The target was an MBL fold metallo-hydrolase from Lachnospiraceae.

Target sequence: MEINGLIIESVVVGSVGTNCYIVHKKDSEHCFVVDPGDSGDKIANYIRDQKMILDHILLTHGHFDHIQGVRDLKNAIRCEICALDVEKELLSDARMNVSAMTGRPEELEADIWLHDGQQFESAGIAMKVIHTPGHTKGSCCYFLEEQKVLFSGDTLFMESVGRADLPTGNEKELMQSVREKVLTLPSETKVFSGHGPSTSIEYEQANNPYA

Starting binder sequence: MSEEEEEAEELIAIMIYILKRMIENDEDGEDKDEIKRQYERAMEFIKENNLPEEIAEAIKKMYKRYKEKNQ

Structure prediction before any mutation:
Amino acid sequence: MEINGLIIESVVVGSVGTNCYIVHKKDSEHCFVVDPGDSGDKIANYIRDQKMILDHILLTHGHFDHIQGVRDLKNAIRCEICALDVEKELLSDARMNVSAMTGRPEELEADIWLHDGQQFESAGIAMKVIHTPGHTKGSCCYFLEEQKVLFSGDTLFMESVGRADLPTGNEKELMQSVREKVLTLPSETKVFSGHGPSTSIEYEQANNPYA
Amino acid sequence: MSEEEEEAEELIAIMIYILKRMIENDEDGEDKDEIKRQYERAMEFIKENNLPEEIAEAIKKMYKRYKEKNQ
């Protein structure tokens, strides 16, 4: 999909169906990947076949279905893992991130720890890191202000929100994050979630039961 | 209920959720082996933690329906 000068490739990975995004500016050879939840070798092969350079892996949060492709991808292509600093404990603990319950435990450490409100750049694309606790305590969204794109992870879905009953989850915080930090973004912002179809802030303001 | 019993019940609920999501996502039957391994993990966890038979029966029904649909 092309939107405001970005090319966004969406690949559904893993046995629970996670949206992995491969993102680059039109005519750029640099990309970043959001939430490589599985199939890291296949993702690496795609990037190589497109003759692209992978700058960063951006994690929205540390649950198993968003991280189980990270190790293979990083082993195949030199890149740096980015995650919000608050997610550090969950990423490093296979029980907290639920990977232990799948028989494929993962314990990760980011190369770059991001902070709430940080302006960050990857693949020539500027973004704002927004801490949106509730699904996990260290969940974040990546807001591409110039392109009007949001990677929401498991905080906001089309007509739904993430669950808040797994380790480090908190329903009150999730509702606050959705209502005060996400649904307050510019209404035309296109939302690419961790699972299911894309949506917009305008659509969810009108149609989300949790709005 | 003891702290250990509450934790085991929380963990099996998570394992059941994962299994359910795997089954729902596997429309083409391409993940049969992974789903079987997750089913077996959940059943072994129930046995090791002496969890109620009702939980085991619910999981068995879910897996049986999946197997019948993907014959």

All structures and outcomes reported here were predicted by computation, and none was measured experimentally.

## Variant 1: I14W and I18R

Given I14W and I18R, the binder was predicted to bind the target far worse. In the parent, here the starting design, both isoleucines made hydrophobic contacts from helix 1: I14 with target M101 and L166, and I18 with target F64, V98 and M101. The variant could not be placed reliably on the target. A bulky indole, a buried charge or both probably disrupted this nonpolar patch.

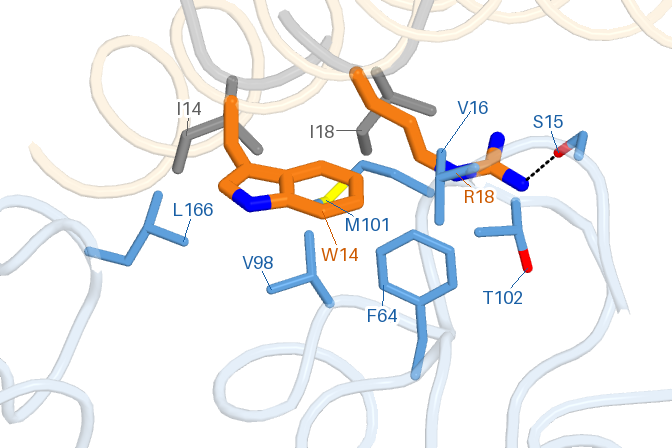
I14W and I18R, with old side chains in gray, new ones in orange, and target residues including F64, V98, M101 and L166 in blue. Throughout, dashed lines are the polar contacts of just the one model drawn; only those that persist from model to model count as bonds in the text.

## Variant 2: N25F

For predicted binding, N25F was essentially inconsequential. Binder N25, in helix 1, lay against target S15 and V16 and hydrogen-bonded to the S15 backbone. Phenylalanine gave up that bond but extended the contact to target V12 and G17, so the added surface may have offset the lost polar interaction. The parent was retained.

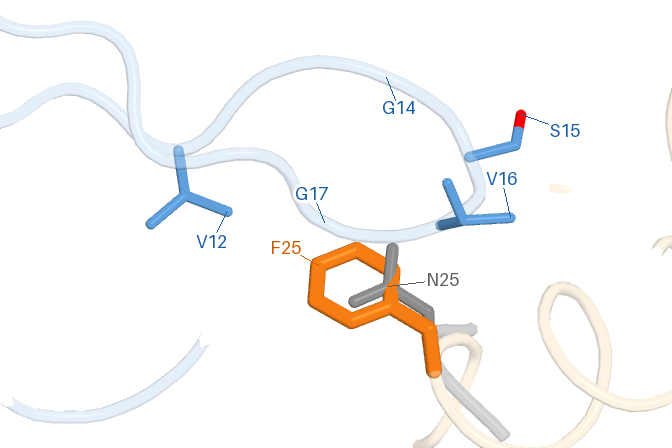
N25F beside target V12, G14, S15, V16 and G17.

## Variant 3: R21F and R41S

The modelled consequence of R21F and R41S was greatly weakened binding. Each binder arginine had hydrogen-bonded to the target backbone, R21 from helix 1 to V16 and R41 from helix 2 to T102, while also resting against those loops. No dependable binding mode emerged for the variant. Phenylalanine cannot donate such a bond and serine is probably too short to reach, but the two effects were not separated.

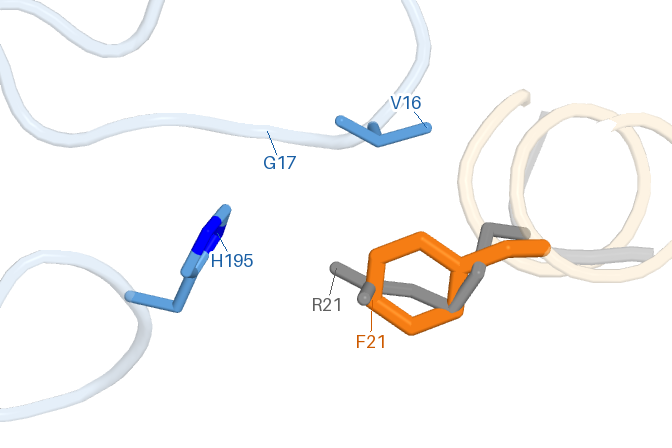
R21F with target V16, G17 and H195.

## Variant 4: L11M and N25F

The variant carrying L11M and N25F showed a gain in predicted affinity. In helix 1, M11 kept the leucine's contact with target M101 and also reached target R95, against which binder E7 now settled. F25 traded the asparagine's hydrogen bond for a position over target V12, V16 and G17. Because N25F alone had been neutral, the flexible methionine probably contributed, either by itself or together with F25. This variant became the parent.

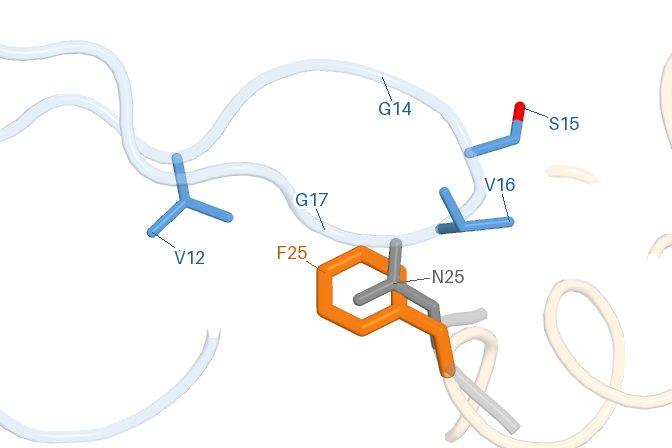
N25F and target residues V12 and G14 to G17.

## Variant 5: R41H

With R41H, the binder was predicted to hold the target more firmly. The arginine had touched target T102 and G103 and bonded to the T102 backbone, whereas histidine both touched and bonded to G103. Elsewhere, binder R37 took over the bond to T102, E34 formed a salt bridge with target R104, and D31 hydrogen-bonded to target S15. The compact ring may have let helix 2 sit more favorably against the target. R41H was carried forward.

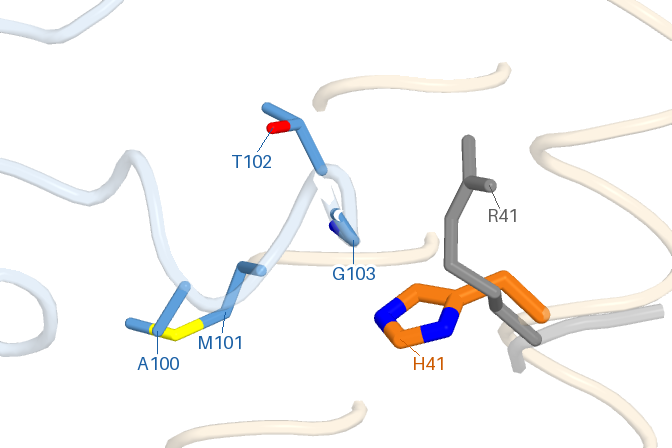
R41H beside target A100, M101, T102 and G103.

## Variant 6: I14T and F25Y

Given I14T and F25Y, the binder was expected to bind worse than the parent. T14 still met target M101 but lost L166, and Y25 kept target V16 and G17 but lost V12. Both substitutions introduced a hydroxyl at a nonpolar contact of helix 1, and either could have reduced hydrophobic burial. Neither was kept.

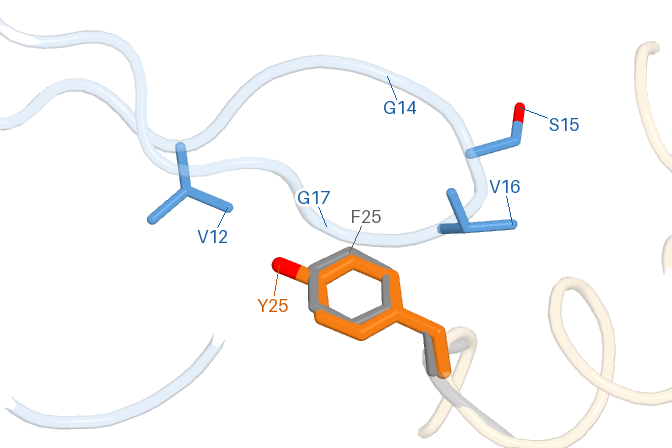
F25Y with target V12, S15, V16 and G17.

## Variant 7: D31N and H41F

For computed binding, the combination of D31N and H41F was beneficial. In a binder loop, N31 lost the aspartate's hydrogen bond to target S15 and made no lasting contact. F41 gave up the bond to target G103 but spread across M101, T102 and G103. Broader coverage by the ring plausibly outweighed the lost bonds, although neither substitution was tested alone. Both entered the parent.

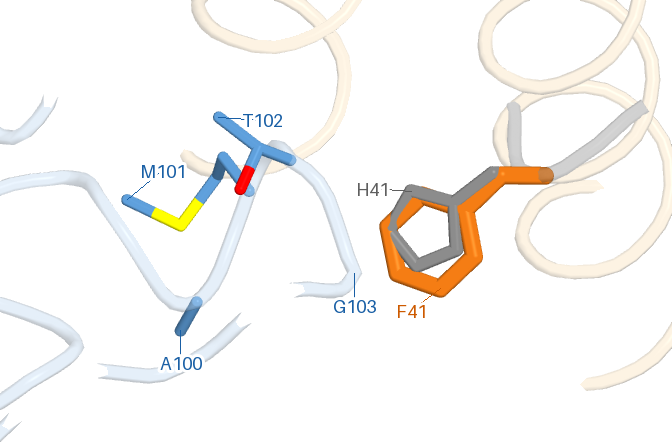
H41F and the target segment from A100 to G103.

## Variant 8: M15L and R37E

The predicted consequence of M15L and R37E was much weaker binding. In helix 1, L15 touched target M101 as methionine had. In helix 2, R37 had bonded to the target T102 backbone and lain against R104 despite their like charges. E37 engaged neither, and binder E34 and F41 lost their respective contacts with R104 and T102. Reversing the charge thus created no salt bridge. The contacts implicated R37E, but a cost from M15L could not be excluded.

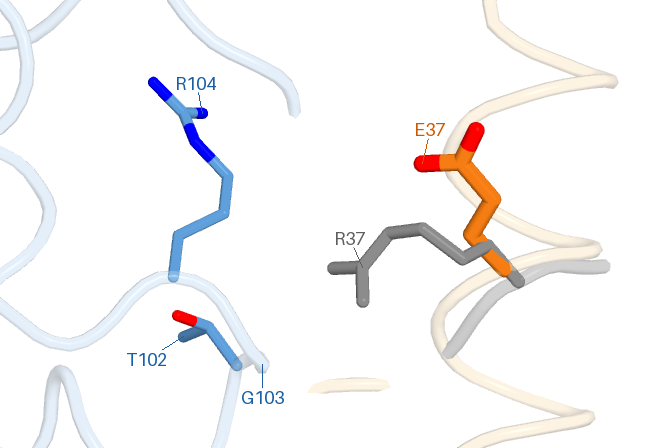
R37E near target T102, G103 and R104.

## Variant 9: F25A and R37D

The variant carrying F25A and R37D showed a loss in computed affinity. Alanine retained target V16 but not V12, S15 or G17. D37 made none of the arginine's contacts, and the salt bridge from binder E34 to target R104 again disappeared. Added contact between binder E7 and target R95 did not compensate. The smaller side chain at 25, the short acidic one at 37, or both may have been responsible.

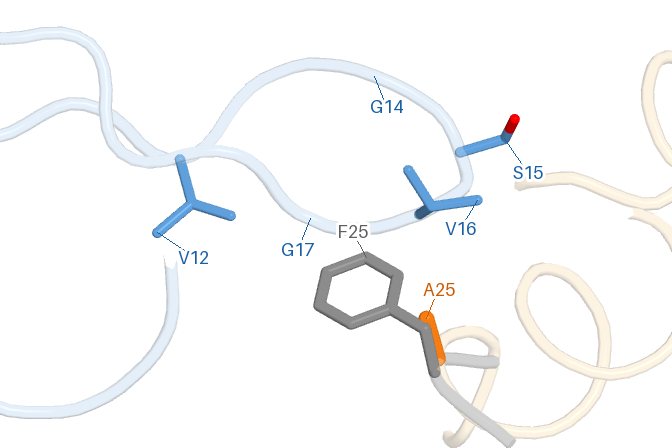
F25A beside target V12, S15, V16 and G17.

## Variant 10: F41S

With F41S, the modelled binder held the target far less firmly. Serine maintained none of the ring's contacts with target M101, T102 and G103, and binder R37 also came away from T102 and R104. This single substitution suggested that a large side chain at 41 both covered the target surface and helped position R37, one helical turn away.

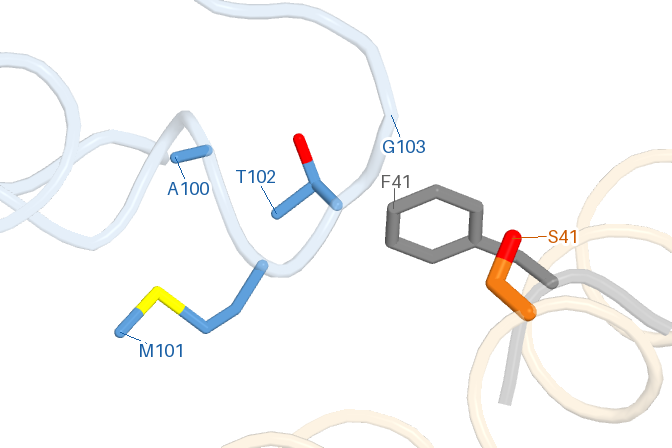
F41S with target A100, M101, T102 and G103.

## Variant 11: F41E

Given F41E, the binder was predicted to bind far worse. Glutamate lost target M101 and T102 and only grazed G103, while binder R37 lost its hydrogen bond to T102. Although longer than serine, glutamate has no flat face and cannot donate a bond to backbone carbonyls, which probably made it a poor match for this site.

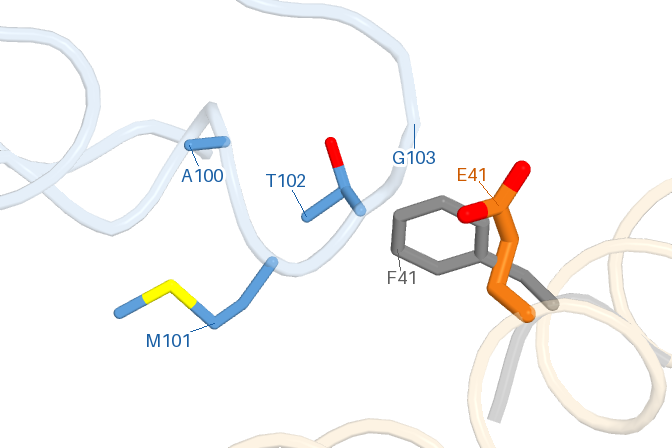
F41E near target residues A100 to G103.

## Variant 12: R21A and F25M

For predicted binding, the pairing of R21A and F25M was harmful. A21 still touched target V16 but lacked the arginine's hydrogen bond to its backbone. M25 reached target V16 and G17 but, unlike phenylalanine, not V12 or S15. Either change could have loosened the grip of helix 1 on this loop.

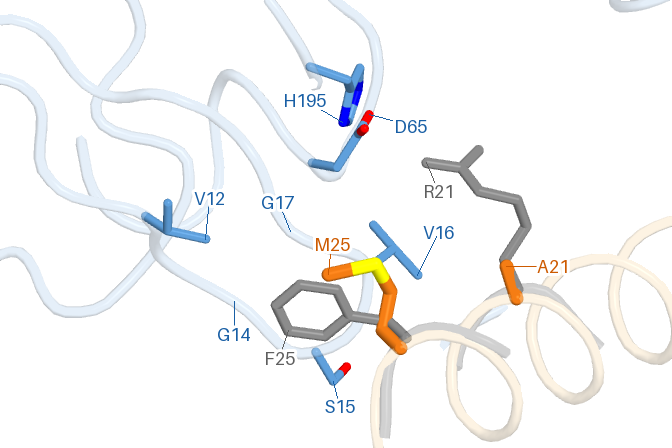
R21A and F25M among target residues including V12, V16, D65 and H195.

## Variant 13: E10P and M11G

The computed consequence of E10P and M11G was weakened binding. Binder position 10 had no persistent target contact before or after. Glycine reduced the contact of M11 with target M101 to a marginal one, and the salt bridge from binder E7 to target R95 was lost. Proline and glycine both disfavor helices, so destabilization of helix 1 may have added to the loss of side-chain contact.

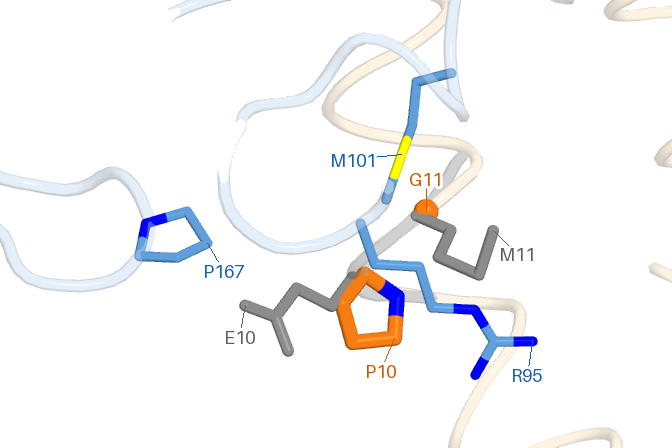
E10P and M11G with target R95, M101 and P167.

## Variant 14: M22K

The M22K variant showed no appreciable change in predicted affinity. Binder M22, in helix 1, had rested against target S15. Lysine kept that contact, hydrogen-bonded to S15 and reached V16. These additions brought no evident benefit, perhaps because the cost of desolvating the charge offset them. The substitution was not adopted.

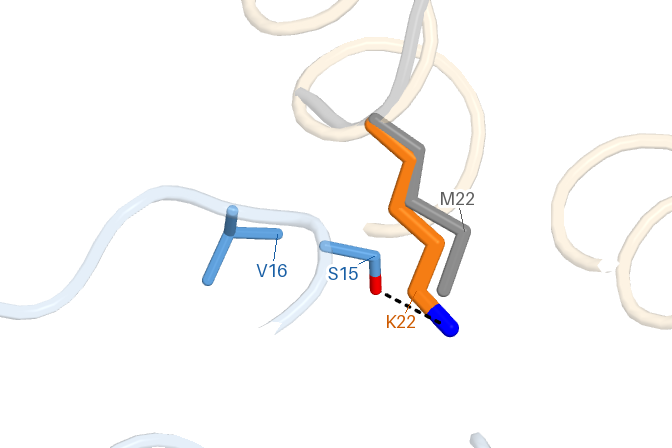
M22K beside target S15 and V16.

## Variant 15: Y17Q

With Y17Q, the binder was predicted to hold the target about as firmly as before. The tyrosine in helix 1 had lain against target R163, and glutamine hydrogen-bonded to that residue instead. Arginine can pair with either an aromatic ring or a polar acceptor, and here the two appeared comparable. The parent kept Y17.

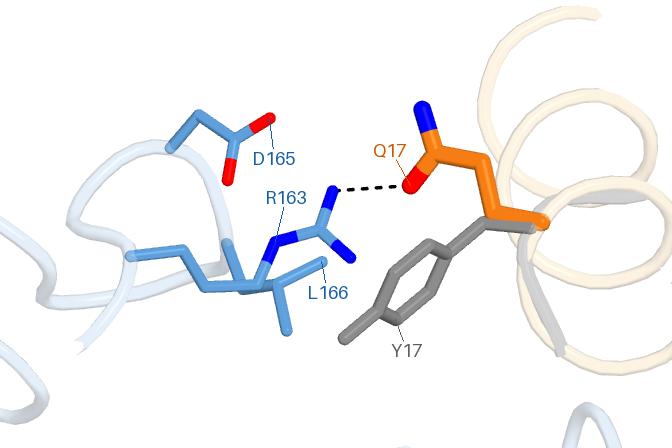
Y17Q with target R163, D165 and L166.

## Variant 16: F25Q and F41I

Given F25Q and F41I, the binder was expected to bind far worse. Q25 kept target S15, V16 and G17 but lost V12. I41 only skimmed target M101, T102 and G103, while binder E34 lost its salt bridge to target R104 and R37 no longer rested against that residue. A branched aliphatic side chain may have been unable to replace the ring at 41, though F25Q could also have contributed.

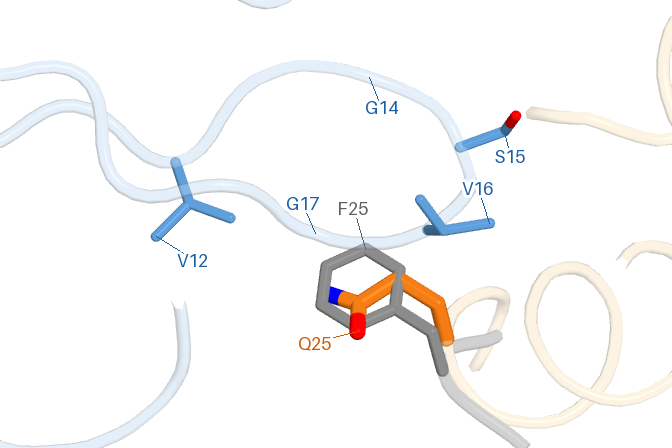
F25Q near target V12, S15, V16 and G17.

## Final design and target preferences

The best design was variant 7, which differed from the start by L11M, N25F, D31N and R41F. It was predicted to bind far better than the starting design, and its interface was modelled with confidence.

Final binder sequence: MSEEEEEAEEMIAIMIYILKRMIEFDEDGENKDEIKRQYEFAMEFIKENNLPEEIAEAIKKMYKRYKEKNQ

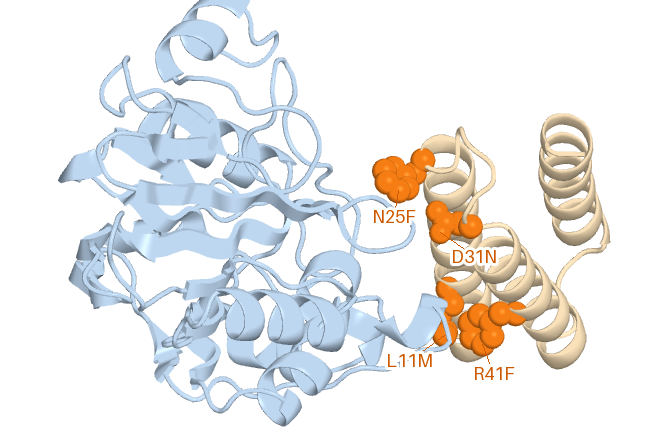
The final complex, with the target in pale blue, the binder in pale orange and side chains that differ from the start as orange spheres.

The predictions favored a hydrophobic face on helix 1, with binder M11, I14, M15 and I18 surrounding target M101, I14 extending to L166 and I18 to F64. Binder E7 paired with target R95 nearby. At the target loop around V16, they favored keeping the backbone hydrogen bond from R21 together with the broad F25 ring, although asparagine served about equally at 25 in the starting design. Binder positions 17 and 22 tolerated glutamine and lysine, respectively.

On helix 2, the predictions favored an aromatic ring at 41 against target M101 to G103, with phenylalanine in the best design. Beside it, binder R37 and Q38 offered long hydrogen-bonding side chains to the target backbone, and acidic E34 paired with target R104.

The clearest choices to avoid were serine and glutamate at binder position 41. Others were disfavored only within paired substitutions, so their individual costs remained uncertain: isoleucine at 41, acidic residues at 37, tryptophan or threonine at 14, arginine at 18, removal of R21, replacement of F25, and proline and glycine within helix 1.